Designing a minibinder for a Vulcanisaeta SpoVT-AbrB domain-containing protein

Target sequence: MTFTEEIKVGRKGLPVNELPYTIKVYINNQVLVPANLVRSLGLDKVKYVSVIMEYNGYKIEVDNVKLLRTRHTASRQFTIPKEIREKYGIRPFDNVTIHMIIPRQAPPPLKN

Starting binder sequence: MTKAEIIRKVGKENGIPDEIIELHIDDAQDVYEDYKEVYINEGSTDYFSFEEYFANSFILFIKYELAQ

The predicted pose of the binder on its target:
Amino acid sequence: MTFTEEIKVGRKGLPVNELPYTIKVYINNQVLVPANLVRSLGLDKVKYVSVIMEYNGYKIEVDNVKLLRTRHTASRQFTIPKEIREKYGIRPFDNVTIHMIIPRQAPPPLKN
Amino acid sequence: MTKAEIIRKVGKENGIPDEIIELHIDDAQDVYEDYKEVYINEGSTDYFSFEEYFANSFILFIKYELAQ
Repeated sequence: MTFTEEIKVGRKGLPVNELPYTIKVYINNQVLVPANLVRSLGLDKVKYVSVIMEYNGYKIEVDNVKLLRTRHTASRQFTIPKEIREKYGIRPFDNVTIHMIIPRQAPPPLKN
Repeated sequence: MTKAEIIRKVGKENGIPDEIIELHIDDAQDVYEDYKEVYINEGSTDYFSFEEYFANSFILFIKYELAQ
């Protein structure tokens, strides 16, 4: 297949089972988590993660972000929080490097 | 225009096969609400409309999957 030119994450998603990876932020401030990495990190049923990322030389801890998914695809996306984007000047199409993705064990308790 | 009509229109404009488009119709609204929730929880209304979200964000799940 010759699809690859609109998605520059690497052909066939590269069998990337590892961190770190560098990727462009989507127009909607979302960051792709490749399907192979979702599988290798055991994120299939994980709804929230913390992320260690790098941008312009800064090491940035992004706590407790929601992993967005569809029912019929294997990758995930998360939104870079507004506070983080404003603090570091992160804009769509900038490159960020993802160093760690840490599953959130449980959401904060809700009443009853 | 219904959300299903939007999904079919945008999916076709992006060359997504009809059978794949139909697979996602029941799902796209739920994912959009999850997306919006992130902005709402930050006190922001600066999020895409459903059509904008589908065309610029949701469709990327599909395109990435098809490229695998």

All structures and binding changes described here are computed predictions, not experimental observations.

The first variant combines L60R and E65A in the binder's fourth helix and is predicted to weaken binding greatly. Originally, L60 rests against target Y26, while E65 touches target T73 and hydrogen-bonds to the backbone of A74. The variant cannot be placed reliably on the target, and either edit could be responsible. The starting design is retained.

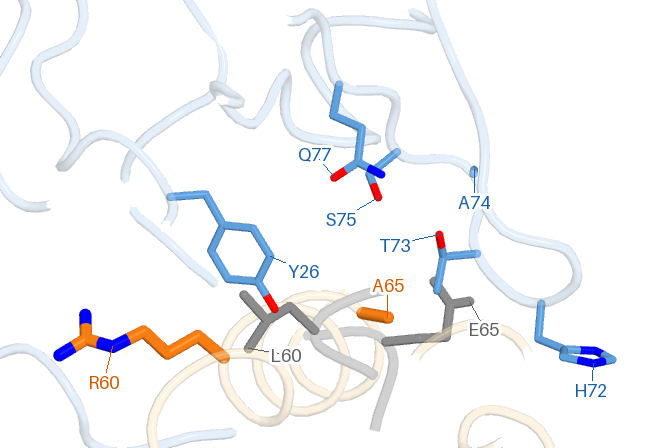
L60R and E65A near target Y26, T73 and A74, with old side chains gray, new ones orange and target residues blue. Dashes in these pictures mark polar contacts in a single prediction; the text counts only contacts that most of the models share.

E42N, in the third helix, is predicted to impair binding. The glutamate lies against target P81 and K82 and hydrogen-bonds to the K82 backbone. The shorter asparagine makes no lasting contact in this setting, and binder D26 also loses its backbone hydrogen bond to target R71. The edit is dropped.

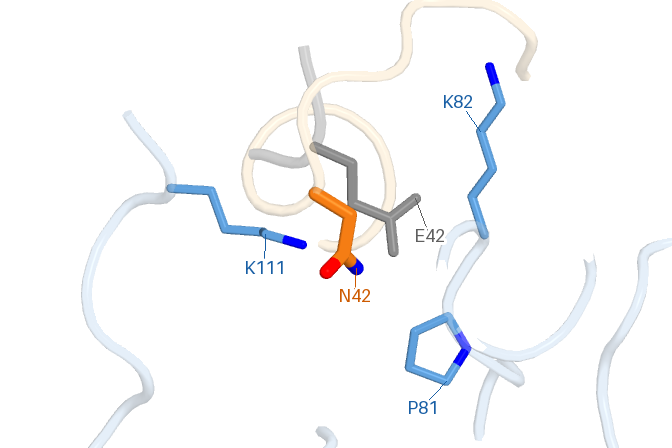
E42N beside target P81 and K82.

With L23Y, in the second helix, predicted binding is sharply reduced. L23 sits against target H72 and hydrogen-bonds to it through the backbone. Tyrosine could form the same bond, so its bulk may be the difficulty, although no dependable binding arrangement emerges to show this. Leucine stays.

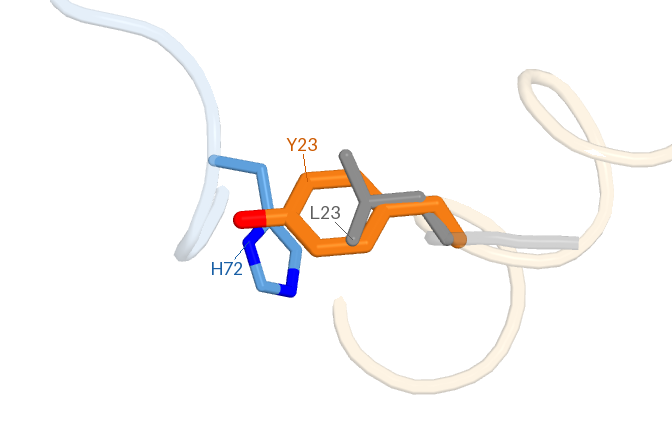
L23Y near target H72, with the variant laid onto the earlier design's pose.

Together, F48T and A67S are predicted to be highly damaging. Binder F48, in a loop, covers target I27 and N28, whereas A67 only grazes R11 and K12. Losing the aromatic ring is a plausible cause, but the variant's position on the target is uncertain and the edits are not separated. Both are discarded.

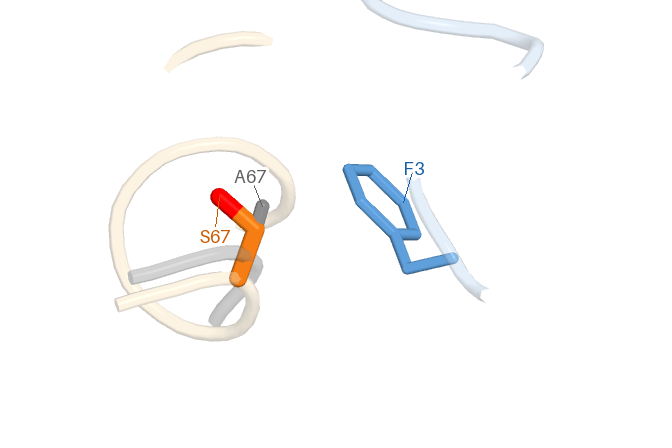
A67S near target F3, with the variant laid onto the earlier design's pose.

D30E, in the third helix, is predicted to weaken binding substantially. The aspartate has no persistent target contact. The longer glutamate forms a salt bridge with target R71, while binder D26 loses its backbone hydrogen bond to that arginine. This exchange does not readily explain so large a change, and D30 is kept.

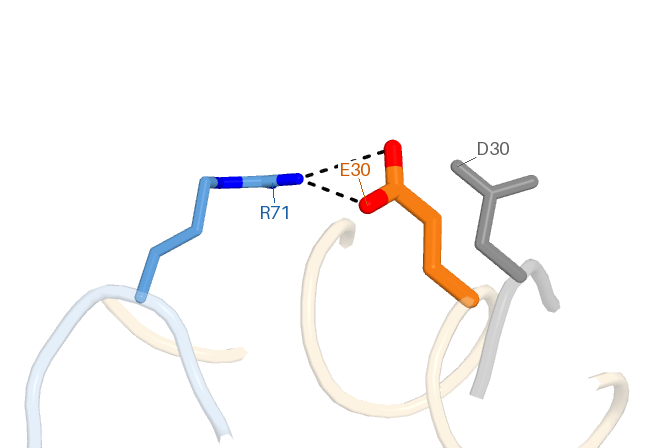
D30E beside target R71.

The pair F61Q and K63M, in the fourth helix, is predicted to impair binding severely. Binder F61 nestles among target L68, R69, T70, T73, R76 and Q77, while K63 makes no regular contact. A flexible, polar glutamine probably fills this space poorly, though K63M may contribute and the variant has no reliable placement. Neither edit is adopted.

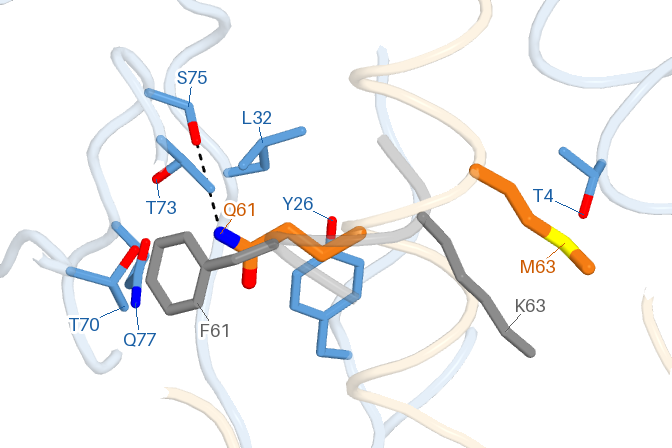
F61Q and K63M with target Y26, L32, T70, T73, S75 and Q77.

Y64D, in the same helix, is predicted to strengthen binding. The tyrosine contacts target L32, P34, A35 and S75 and hydrogen-bonds to the A35 backbone. Aspartate retains that bond and the L32 contact. Elsewhere, binder S57 gains a backbone hydrogen bond to target Q77, and binder Q68 bonds to target N36. The smaller residue may let the helix settle more favorably. This variant becomes the best design so far.

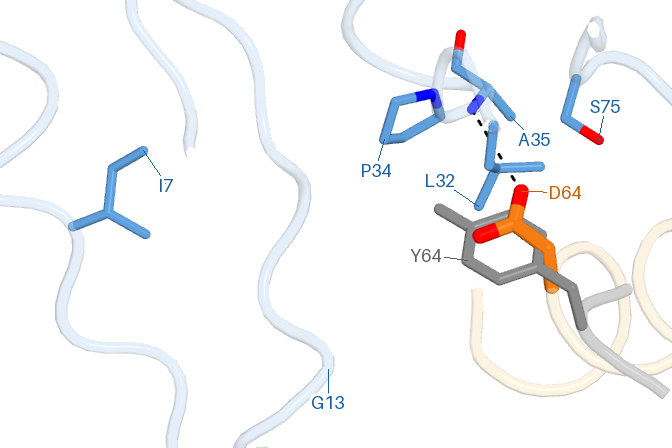
Y64D beside target L32, P34, A35 and S75.

Combining D27H with E42L greatly reduces predicted binding. Binder D27, in a loop, touches target T70 and engages R71 through a salt bridge and a hydrogen bond to its backbone. Binder E42 bonds to the target K82 backbone. The edits remove acidic groups near basic residues, but with no trustworthy model of the complex, the cause is unresolved. Both are set aside.

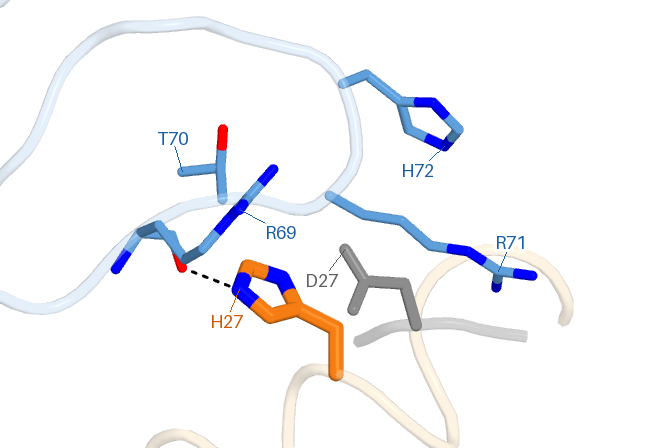
D27H near target R69, T70, R71 and H72.

D26F with E65L is also predicted to be very damaging. Binder D26 bonds through its backbone to target R71, and binder E65 bonds to the target A74 backbone. Leucine's side chain cannot make such a bond, and phenylalanine may disturb the loop. The variant finds no convincing placement, so both explanations remain tentative and neither edit is kept.

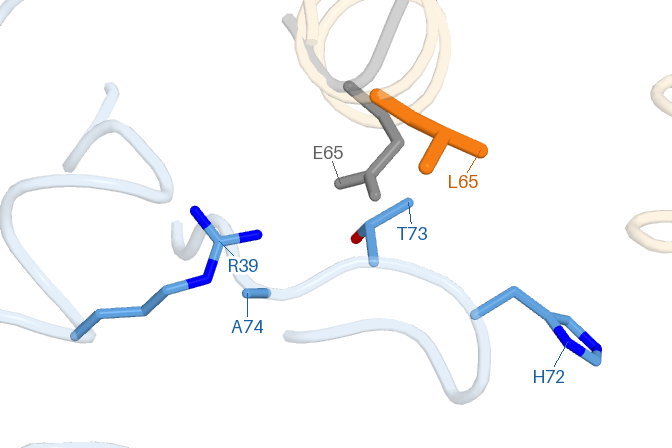
E65L near target R39, H72, T73 and A74.

E42N returns alongside the loop edit S44Y, and the combination is predicted to improve binding. Where serine had no stable contact, Y44 lies against target N29, T79, P81 and K82 and hydrogen-bonds to R85 and the I80 backbone. N42 touches target T79 and P81 and bonds backbone to backbone with K82, although binder E37 loses its salt bridge to target K66.

Since E42N alone was unfavorable in the starting design, the tyrosine probably drives the gain, offering both a broad ring and a hydroxyl. Both edits join Y64D in the best design so far.

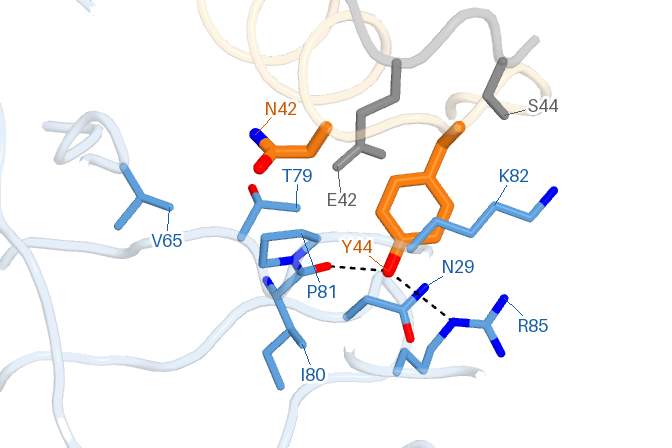
S44Y and E42N with target N29, T79, I80, P81, K82 and R85.

For V38K with N42W, both in the third helix, predicted binding is markedly reduced. Binder V38 sits against target K66 and L68, and binder N42 against T79 and P81. Lysine might repel K66, and tryptophan might crowd its neighbors. The modelled arrangement is too uncertain to distinguish these possibilities, and the pair is rejected.

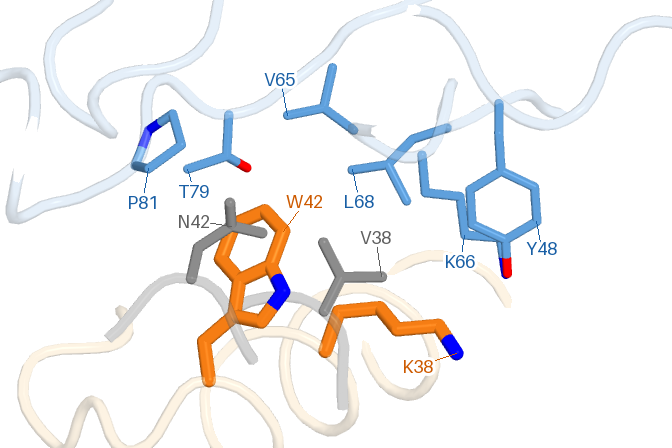
V38K and N42W near target V65, K66, L68, T79 and P81.

Y39F, in the same helix, is predicted to weaken binding considerably. The ring still meets target T79, but removing the hydroxyl eliminates a hydrogen bond to target N29. Binder V38 and N42 also lose contacts, despite gains that include a salt bridge from binder D46 to target R85. The hydroxyl appears to help position this part of the binder, and tyrosine is retained.

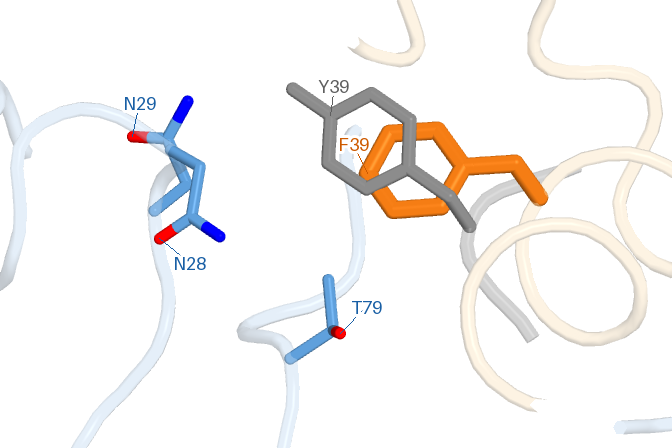
Y39F beside target N28, N29 and T79.

V38W is predicted to be strongly damaging. Valine contacts target K66 and L68, whereas tryptophan reaches V65, K66 and T79. Binder Y39 switches its hydrogen bond from target N29 to the N28 backbone, and binder N42 loses touch with T79 and P81. The large ring seems to displace useful neighboring interactions, so valine stays.

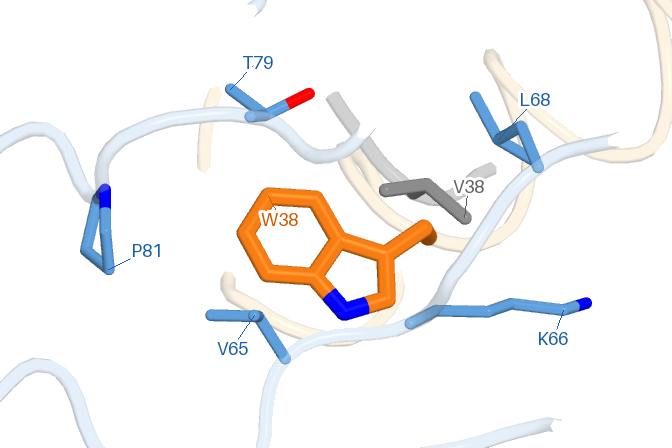
V38W with target V65, K66, L68, T79 and P81.

With D27N, predicted binding is essentially unchanged. In the best design so far, D27 touches target R71 and hydrogen-bonds to its backbone, and the similarly shaped asparagine does both. Shape and hydrogen bonding therefore seem to matter more here than charge. The edit is not carried forward.

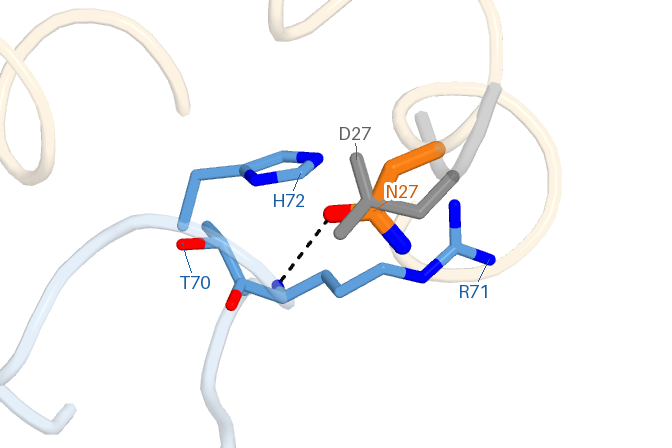
D27N beside target T70, R71 and H72.

Y53E and I62Y, both in the fourth helix, are together predicted to impair binding greatly. Binder Y53 only brushes target N28 and Q30, and binder I62 has marginal contact with T73. The variant lacks a dependable placement, and such light contacts do not explain the loss. The binder's own fold may be affected. Both edits are dropped.

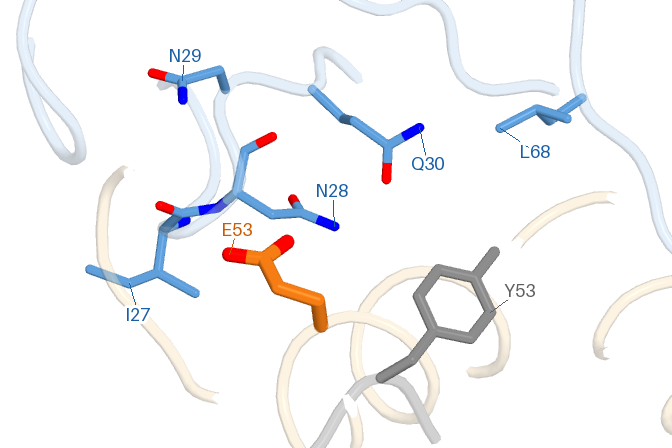
Y53E near target N28 and Q30, with the variant laid onto the earlier design's pose.

The single edit Y53Q is predicted to weaken binding sharply. Glutamine makes firmer contact with target N28 than tyrosine did, adding a hydrogen bond through its own backbone. Farther away, however, binder L23 loses its bond to target H72, binder H24 loses contact with H72, and binder D27 trades its R71 bond for one to H72. These distant changes suggest that the tyrosine supports the binder's shape or orientation. Y53 remains.

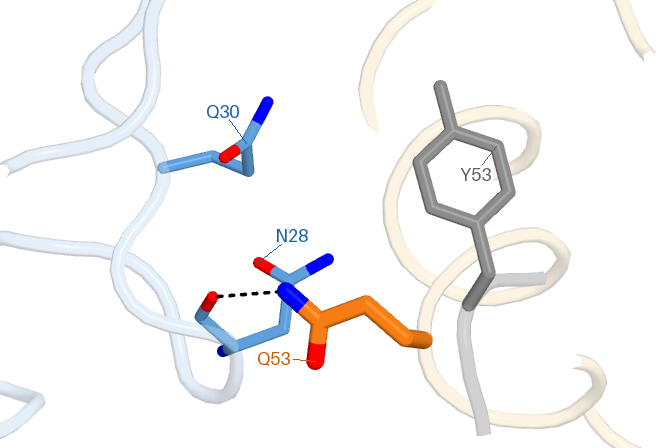
Y53Q beside target N28 and Q30, with the old binder laid onto the new pose.

S57I, also in the fourth helix, is predicted to be advantageous. Serine hydrogen-bonds to target N28, Q30 and Q77, and isoleucine gives up those bonds to lie against Y26 and N28. Meanwhile, binder D34 gains contact with target L68, binder Y39 bonds to the N28 backbone, and the binder F61 backbone bonds to target S75. Covering the Y26 ring with a nonpolar side chain may be worth more than the serine's bonds. S57I enters the best design so far.

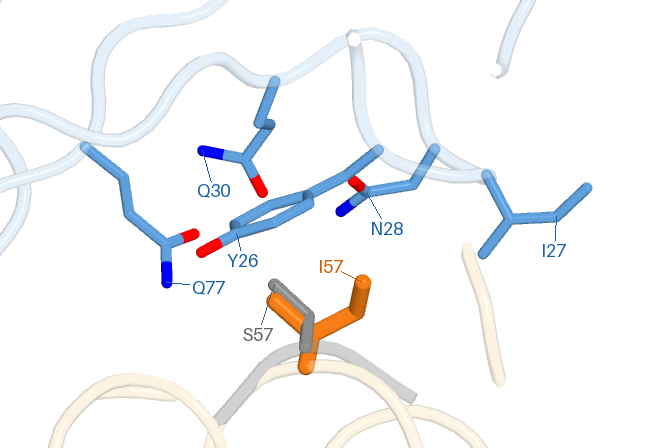
S57I with target Y26, I27, N28, Q30 and Q77.

The reversion Y44S is predicted to impair binding. Serine only skims target K82 and R85, forfeiting the tyrosine's contacts with N29, T79 and P81 and its hydrogen bonds to I80 and R85. Binder D34 and V38 also lose contact with target L68. This variant isolates position 44 and supports the tyrosine's role in the earlier gain, so Y44 is kept.

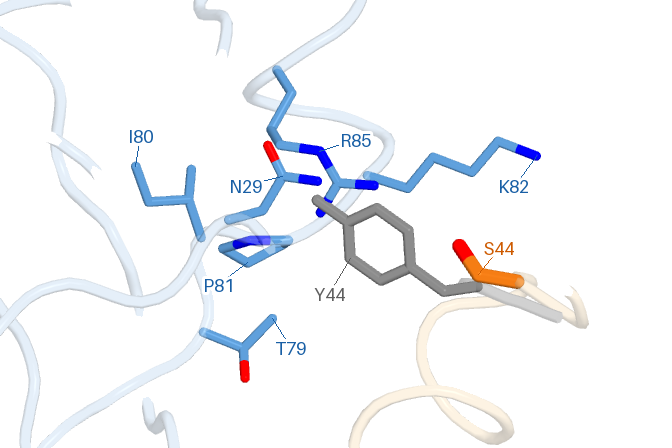
Y44S beside target N29, T79, I80, P81, K82 and R85.

D34S, in the third helix, is predicted to be tolerated, with little change in binding. The aspartate forms a salt bridge with target K66 and touches L68, while serine scarcely reaches either. A salt bridge appears between binder D27 and target R71 and may compensate. With no clear benefit, the edit is left out.

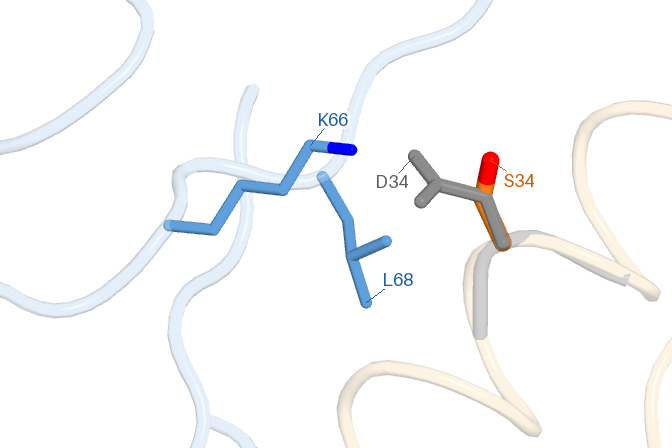
D34S beside target K66 and L68.

The best design overall carries E42N, S44Y, S57I and Y64D. It has a confidently modelled interface and is predicted to bind far better than the starting design.

Final binder sequence: MTKAEIIRKVGKENGIPDEIIELHIDDAQDVYEDYKEVYINNGYTDYFSFEEYFANIFILFIKDELAQ

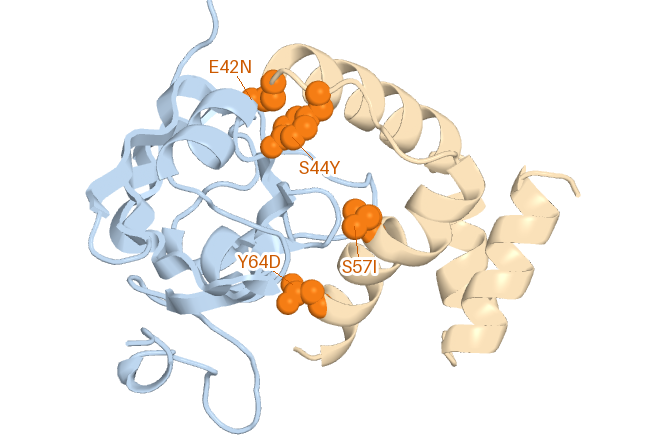
The final complex, with the target pale blue, the binder pale orange and the side chains that differ from the start as orange spheres.

For this target, the predictions favor tyrosines at binder positions 39 and 44, where rings meet the surface around target T79 and hydroxyls can reach polar partners. They favor nonpolar isoleucine at 57 against target Y26, compact valine at 38 beside target K66 and L68, and aspartate over tyrosine at 64 near the target A35 backbone. Binder position 27 accepts aspartate or asparagine beside target R71, and the charge at 34 appears dispensable. Asparagine at 42 is supported only in the company of Y44.

Binder F48, L60, F61 and E65 also carry the modelled interface and are prudent to keep, although each was changed only in a paired edit. The predictions argue against large aromatic residues at binder positions 23 and 38, lengthening D30, removing the Y39 hydroxyl and replacing Y53 with glutamine. An added contact can accompany weaker predicted binding, so each edit must also be judged by what it does to the rest of the interface.